Researcher: The site on ribosomal protein S18 acetylase RimI from Cruoricaptor ignavus combines a strand offering backbone hydrogen bonds, leucines that need shielding from water, and loops bearing acidic groups. How can a 64-residue minibinder meet such different chemical needs?

The target is: MDFQKVKPENPALILEIFSAYSKTFPEEERRDEAQFSAILQNEKAAVFSIQGDFENIGYIVIWKLSDFYFIEHFEVYEKFRSKGFGSKILAKISDIFPKIILESEPSHLNKIAENRIKFYEKNGFKIIDKHYLQPSYRNDNHQVLLFLMANFSTENLDEIKDEIFRTVYSKTT

The starting binder is: MEKIKLELERDENGEISLVRVILTYIDPEDGKLKVKVVIMRFRGFSEEETREFAEEIGRDILNS

This is the structural model for those sequences.
Amino acid sequence: MDFQKVKPENPALILEIFSAYSKTFPEEERRDEAQFSAILQNEKAAVFSIQGDFENIGYIVIWKLSDFYFIEHFEVYEKFRSKGFGSKILAKISDIFPKIILESEPSHLNKIAENRIKFYEKNGFKIIDKHYLQPSYRNDNHQVLLFLMANFSTENLDEIKDEIFRTVYSKTT
Amino acid sequence: MEKIKLELERDENGEISLVRVILTYIDPEDGKLKVKVVIMRFRGFSEEETREFAEEIGRDILNS
């Protein structure tokens, strides 16, 4: 499987990814179409298509920050779920980007969230913040309660969150 | 005065899919009353269980 960086010049691939993305992530937890397109031109961000032998398996939205990488969104398409692709992809991502921070729904809210937390824990991630409030992608006072997770020992959690808010969510702290 | 209000959303099957926890708090920087909305995707709980859990989490957020 190969990771192909998505370029603005490939509208068919962009449409494929955004279509899946907008179905998977609730409006409160995702970028709209204009915001999504803008990250393709951001020097700190990348969208990768995850390519199998015959078809695309999923995608990842990832940010290069000062001392770590931040996964904003990661999806394995439904057709390929529960076949071990998630762990293989995450292992390959961790080889390329060794220090990763990500967001996940809190395990105590539902079974899907619990299983996703367990999946990340099996792949070397630990919860580093249980009271993480994801900033809104909109101009409103809404926030989403998530867990923040990392696959490395973290220090200065407030500085990490400030950088994520400022860089990924365009918020001042 | 600080408050917690809950708004529950249901999916097309009538199951709880989302809780909006509306928190009214006093901003320590300016002393003014502010409102924030915290979204939680509860599933698989009764309405009574969901309200209890969401209110407890809301109080933890206000006290943190």
């Amino acid at each position: 499987m190969d990771f192909q960086k998505v370029k603005p010049e490939n509208p068919a691939l962009i449409l494929e990814i955004f279509s899946a993305y907008s179905k998977t992530f609730p409006e409160e937890e995702r970028r709209d179409e204009a915001q999504f397109s803008a990250i393709l031109q951001n020097e700190k961000a990348a969208v990768f298509s995850i390519q199998g032998d015959f078809e695309n398996i999923g995608y990842i939205v990832i940010w290069k920050l000062s001392d770590f990488y931040f996964i904003e969104h990661f999806e394995v398409y439904e057709k390929f779920r529960s076949k071990g692709f998630g762990s293989k992809i995450l292992a390959k991502i961790s080889d390329i980007f060794p220090k990763i921070i990500l967001e996940s729904e809190p395990s105590h809210l539902n079974k899907i969230a619990e299983n996703r937390i367990k999946f990340y824990e099996k792949n070397g991630f630990k919860i580093i913040d249980k009271h993480y409030l994801q900033p809104s992608y909109r101009n409103d006072n809404h926030q989403v309660l998530l867990f923040l997770m990392a696959n490395f020992s973290t220090e200065n959690l407030d500085e990490i969150k400030d950088e994520i808010f400022r860089t990924v969510y365009s918020k001042t702290t | 005065m600080e408050k917690i209000k809950l708004e529950l959303e249901r999916d097309e099957n009538g199951e709880i899919s989302l809780v909006r926890v509306i928190l009214t708090y006093i901003d320590p920087e300016d002393g003014k009353l502010k409102v924030k909305v915290v979204i939680m995707r509860f599933r698989g709980f009764s309405e009574e269980e969901t309200r209890e859990f969401a209110e407890e989490i809301g109080r933890d957020i206000l006290n943190s």

Modeller: Nothing here is measured in a lab: the structures are computed, and each effect reflects how a prediction model rates the interface.

The binder starts by pairing its third strand with the target. Binder V37 and I39 form backbone hydrogen bonds along target N141, Q143 and L145, while binder V38, M40, F42 and I61 cover target L109, L133 and L145. Binder R41 forms a salt bridge with target E29.

Researcher: What does K36M do on that third strand?

Modeller: The predicted effect is neutral, so it is not kept. The lysine only grazes target L133, N141 and Q143. Methionine rests against Q143, and binder I39 gains contact with target H142, but the added packing brings no evident benefit.

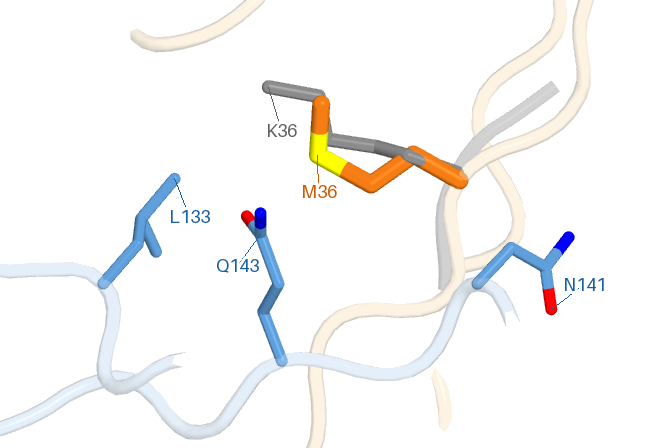
K36M is shown with the old side chain in gray, the new one in orange, and target L133, N141 and Q143 in blue. These views use one predicted model apiece and draw its polar contacts as dashes; the text goes by what most predictions agree on, which may be fewer bonds.

Researcher: And I57V, in the binder's helix?

Modeller: That has a negative predicted effect. Isoleucine lies at the edge of contact with target H108, L109 and L145, and the valine variant cannot be placed reliably on the target. The smaller side chain may support the helix less well, though that is an inference.

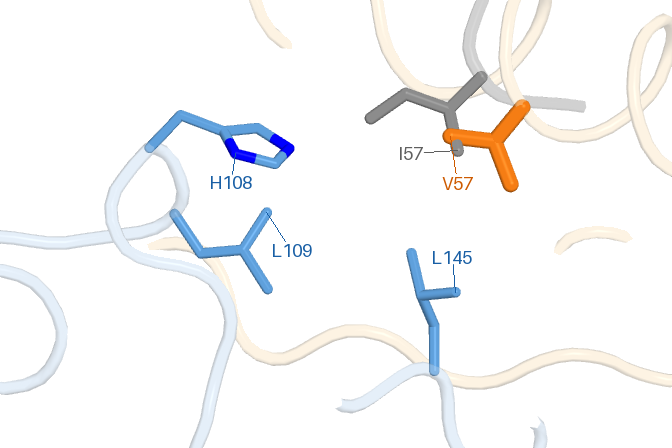
I57V is shown with target H108, L109 and L145.

Researcher: What about reversing a charge on the second strand with R20E?

Modeller: The prediction is about the same, and the starting design stays. Arginine just brushes target E28 and H142, while glutamate has no lasting partner. Binder residues 43 to 45 gain contacts with target K111, but binder R41 loses its backbone hydrogen bond to target N110, so the changes may offset each other.

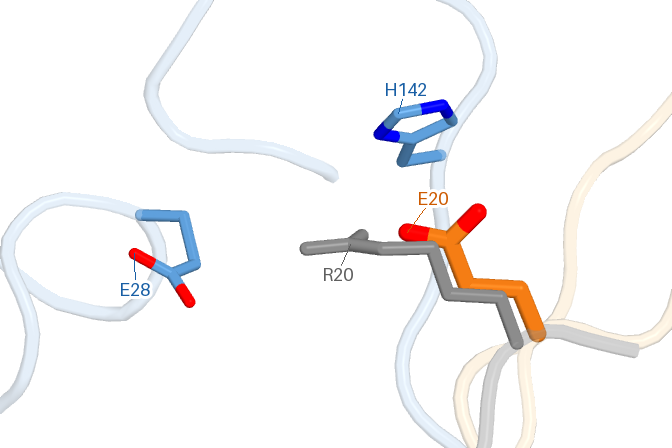
R20E appears with target E28 and H142.

Researcher: How does L18F/F42Y/I57L fare?

Modeller: Its predicted effect is negative. Beforehand, binder F42 lies against target L109, with only glancing contacts from second-strand L18 to target E28 and from helical I57 to target H108, L109 and L145. The variant has no trustworthy arrangement on the target. Added bulk or altered shape could be responsible, but no single substitution can be blamed.

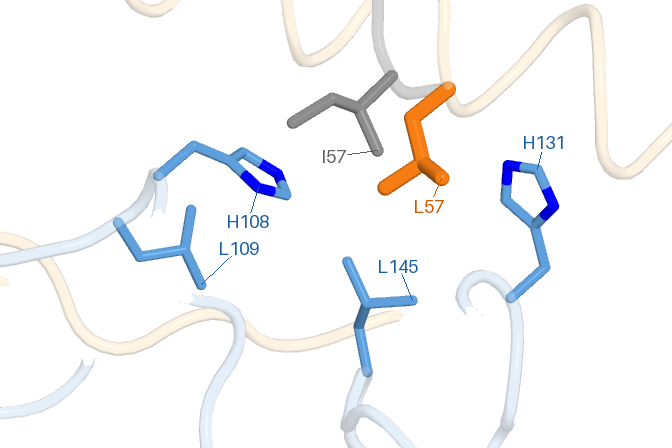
I57L is shown with target H108, L109, H131 and L145.

Researcher: What happens with V35Q on the third strand?

Modeller: The predicted effect is positive, making this the best design so far. Both residues hydrogen-bond to target N141 through their backbone, so the contacts do not explain the gain. A polar side chain may simply suit these surroundings better.

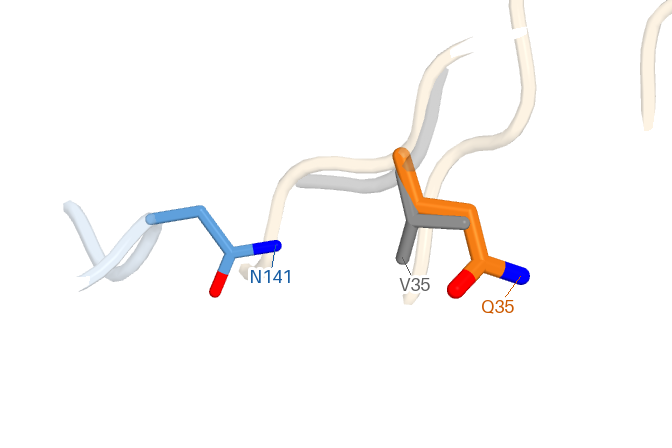
V35Q is drawn beside target N141.

Researcher: Building on that, what does Q35M/V37L/R41K give?

Modeller: A negative predicted effect, so it is set aside. Binder positions 35 and 37 both lose their hydrogen bonds to target N141, and binder V38 leaves target L145. Binder R41 had touched target P26, bridged to E28 and E29, and bonded through its backbone to N110. Lysine keeps only E29 of those partners and adds a salt bridge to target E105. The strand seems less well anchored at both ends, but the substitutions' shares cannot be separated.

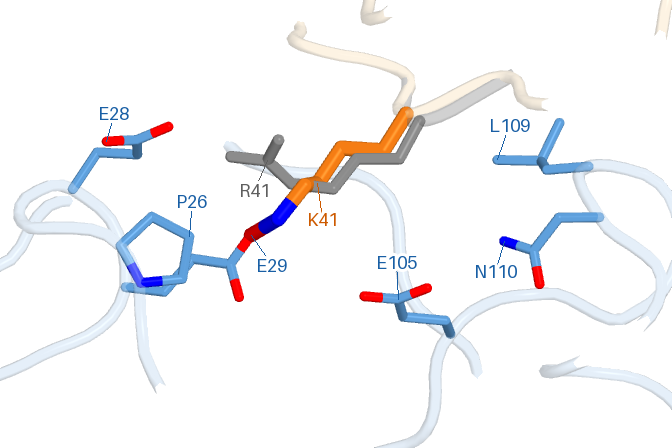
R41K is shown among target P26, E28, E29, E105, L109 and N110.

Researcher: What about I39N, in the middle of that strand?

Modeller: Here the predicted effect is negative. Asparagine preserves the backbone hydrogen bonds to target Q143 and L145 but loses isoleucine's packing against target E28 and V144. This suggests that nonpolar side-chain bulk contributes something beyond the strand pairing.

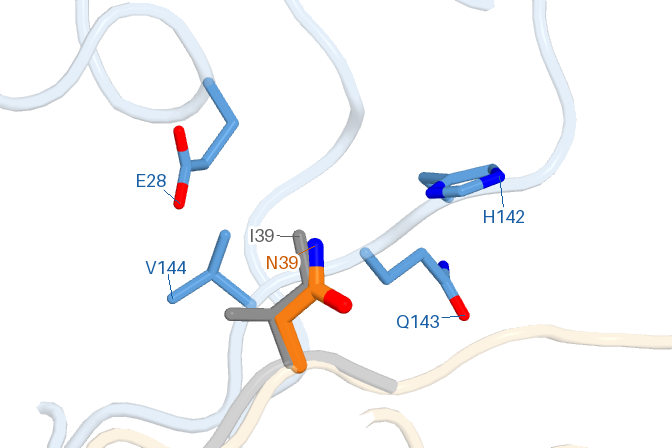
I39N appears with target E28, H142, Q143 and V144.

Researcher: And R41D?

Modeller: It comes out negative in the prediction. Arginine reaches the carboxylates of target E28 and E29, whereas the aspartate variant yields no dependable complex. A short acidic side chain cannot make those salt bridges and is probably repelled.

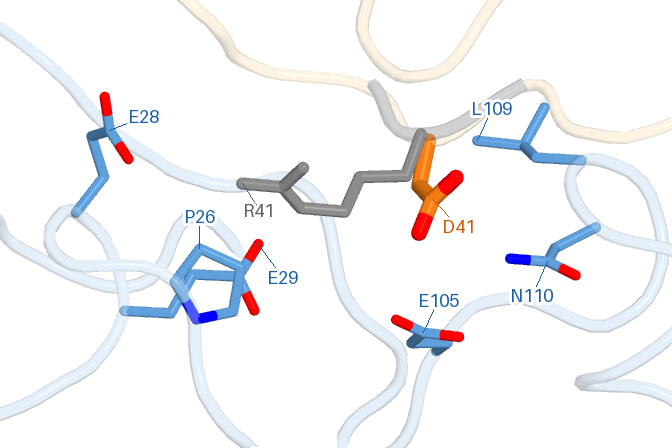
R41D is shown among target P26, E28, E29, E105, L109 and N110.

Researcher: What does V38I change?

Modeller: The predicted effect is negative, and valine stays. Either residue sits against target L133 and L145. Elsewhere, binder M40 gains target L109 and binder F45 and F53 gain target H108, while binder I39 loses target E28. The extra carbon may shift how the binder sits, but the contacts offer no clear cause.

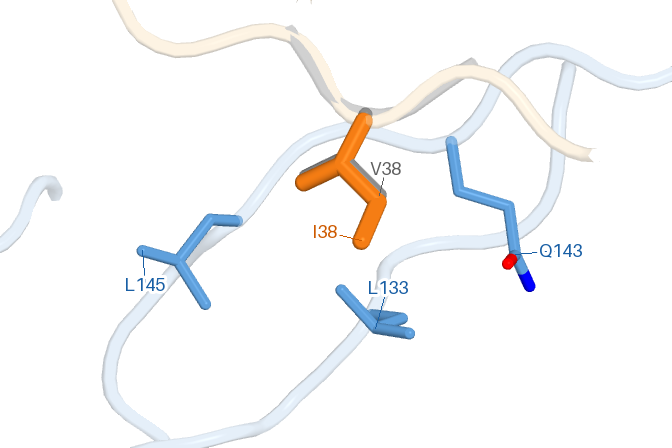
V38I is drawn with target L133, Q143 and L145.

Researcher: How about F45K, in the loop after the third strand?

Modeller: The predicted effect is strongly positive, and this becomes the best design so far. Lysine leans on target L109, as phenylalanine did. Binder M40 gains target L109 and binder F53 gains target P106 and H108, while binder I39 and R43 lose packing against target E28 and N110, respectively.

Several of those shifts also accompany V38I, so they cannot by themselves explain the gain. Plausibly, lysine's carbon chain supplies enough packing while its charged tip tolerates water better than an aromatic ring does.

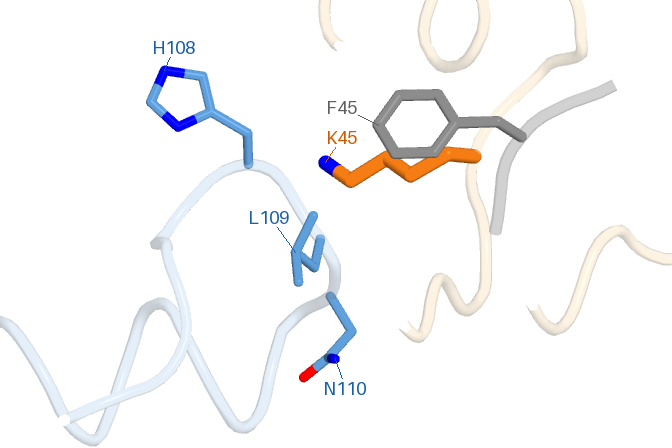
F45K is shown with target H108, L109 and N110.

Researcher: With Q35 and K45 in the binder, what does R41E do?

Modeller: Its predicted effect is strongly negative. Arginine's salt bridges to target E28 and E29 are no longer possible, and the binder's placement becomes uncertain. Glutamate is longer than aspartate, yet both do poorly, which points to their negative charge.

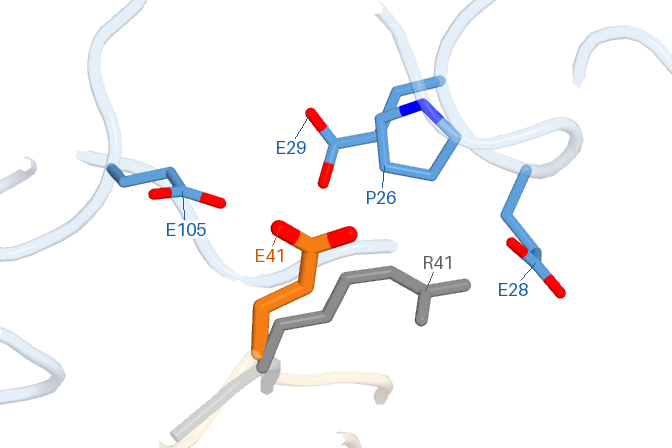
R41E appears with target P26, E28, E29 and E105.

Researcher: And M40E, one position earlier?

Modeller: This too has a large negative predicted effect. Methionine spans target L109 and L145, and no reliable bound structure emerges with glutamate. The likely cost is stripping water from a charged group between two leucines that offer it no partner.

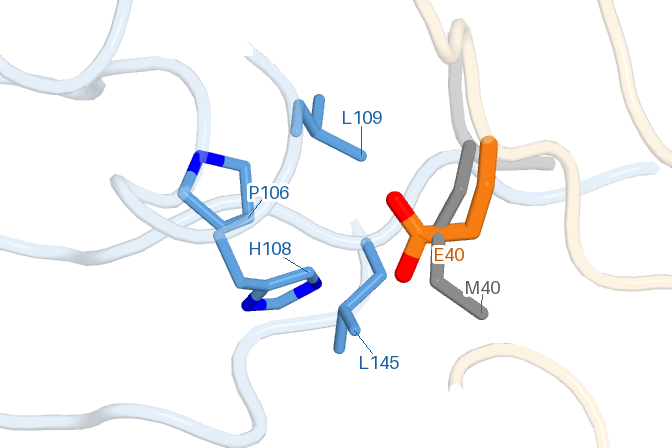
M40E is shown with target P106, H108, L109 and L145.

Researcher: What comes of the binder loop substitutions P28K/E29K/R43G?

Modeller: Together their predicted effect is positive, and all three join the best design so far. Binder position 28 has no stable target contact before or after. Binder K29 hydrogen-bonds to the backbone of target T173, where the glutamate had no steady partner. Binder G43 retains arginine's backbone hydrogen bond with target L109, which needs no side chain. The new bond, the changed charge or glycine's flexibility could each help, but none is isolated.

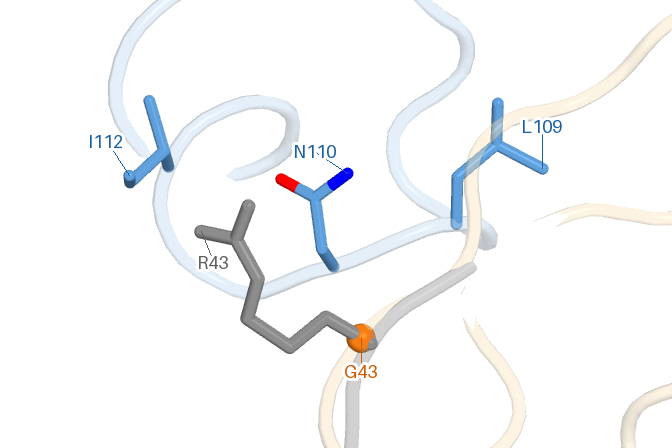
R43G is drawn with target L109, N110 and I112.

Researcher: What does S64Q do at the binder's C-terminus?

Modeller: The predicted effect is negligible, so serine remains. Serine makes no consistent contact, and glutamine only skims target H131, apparently too lightly to matter.

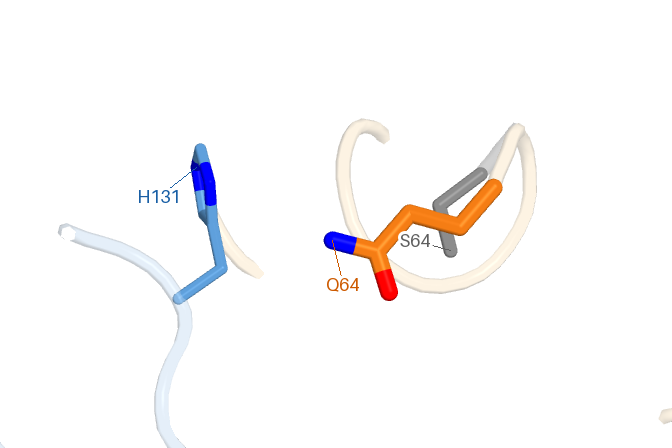
S64Q is shown beside target H131.

Researcher: And the combination V37T/I57D/S64Q?

Modeller: Against the best design so far, the predicted effect is negative. Binder T37 keeps its contacts with target H142 and Q143 but loses the backbone bond to N141. Binder D57 still meets target L145 and adds a hydrogen bond to target H108, and binder Q64 bonds to target H131. Other gains include a salt bridge from binder R20 to target E28. However, binder F53 leaves target P106 and L109, and binder I39 trades target H142 for E28.

The new polar contacts may not repay the lost packing and a charge placed beside leucine. Since S64Q alone is neutral, suspicion falls on the other two substitutions.

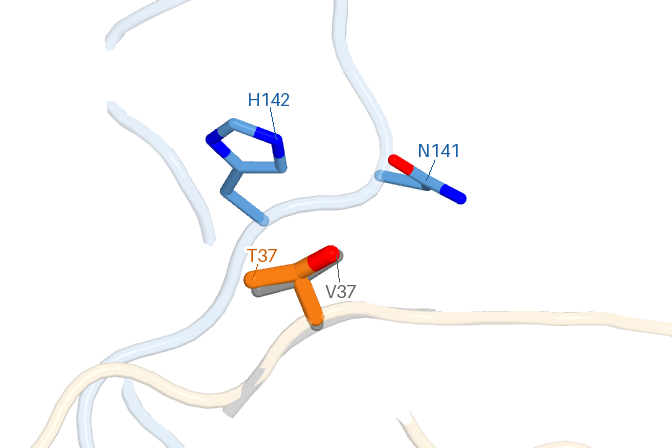
V37T appears with target N141 and H142.

Researcher: What does K36P do within the third strand?

Modeller: The predicted effect is neutral, and lysine is retained. Proline keeps faint contact with target N141 and Q143 and loses the marginal one with L133. Proline often disrupts strands because it lacks a backbone NH, but here its neighbours make the hydrogen bonds to the target, which may explain the tolerance.

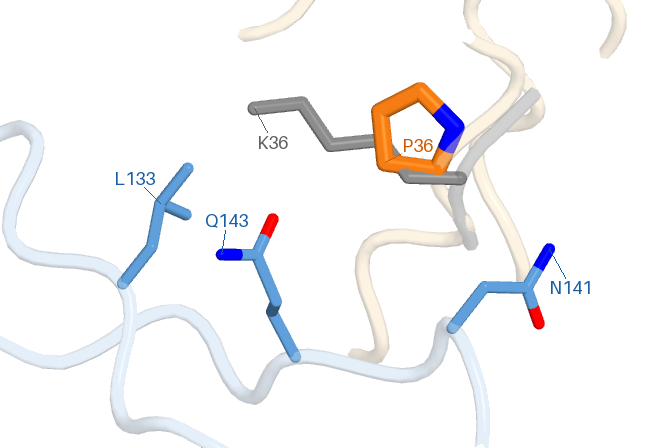
K36P is shown with target L133, N141 and Q143.

Researcher: Which design is best overall?

Modeller: The one carrying P28K/E29K/V35Q/R43G/F45K. It is predicted to be far better than the start, with a confidently modelled interface.

Its sequence is: MEKIKLELERDENGEISLVRVILTYIDKKDGKLKQKVVIMRFGGKSEEETREFAEEIGRDILNS

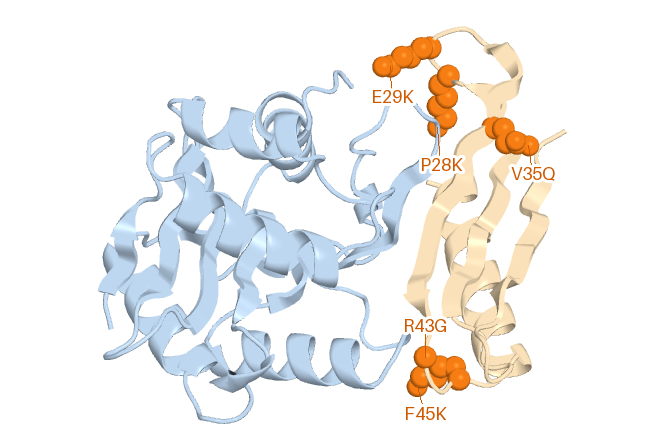
The whole final complex shows the target in pale blue, the binder in pale orange, and the side chains that differ from the start as orange spheres.

Researcher: So what does this target want from a binder?

Modeller: The predictions favor a paired strand, with binder V37 and I39 bonding along the backbone of target N141, Q143 and L145. Around it they favor nonpolar cover for the target's leucines, supplied by binder V38, M40 and F42 and by F53, I57 and I61 from the helix. Binder position 41 is best left as arginine, facing target E28 and E29.

At the margins, they favor glutamine at binder position 35 and especially lysine at 45, with K28, K29 and G43 supported only as a group. Binder positions 20, 36 and 64 tolerate the single substitutions tried. The predictions argue against acidic residues at binder positions 40 and 41, asparagine at 39, and even the modest size changes of isoleucine at 38 or valine at 57.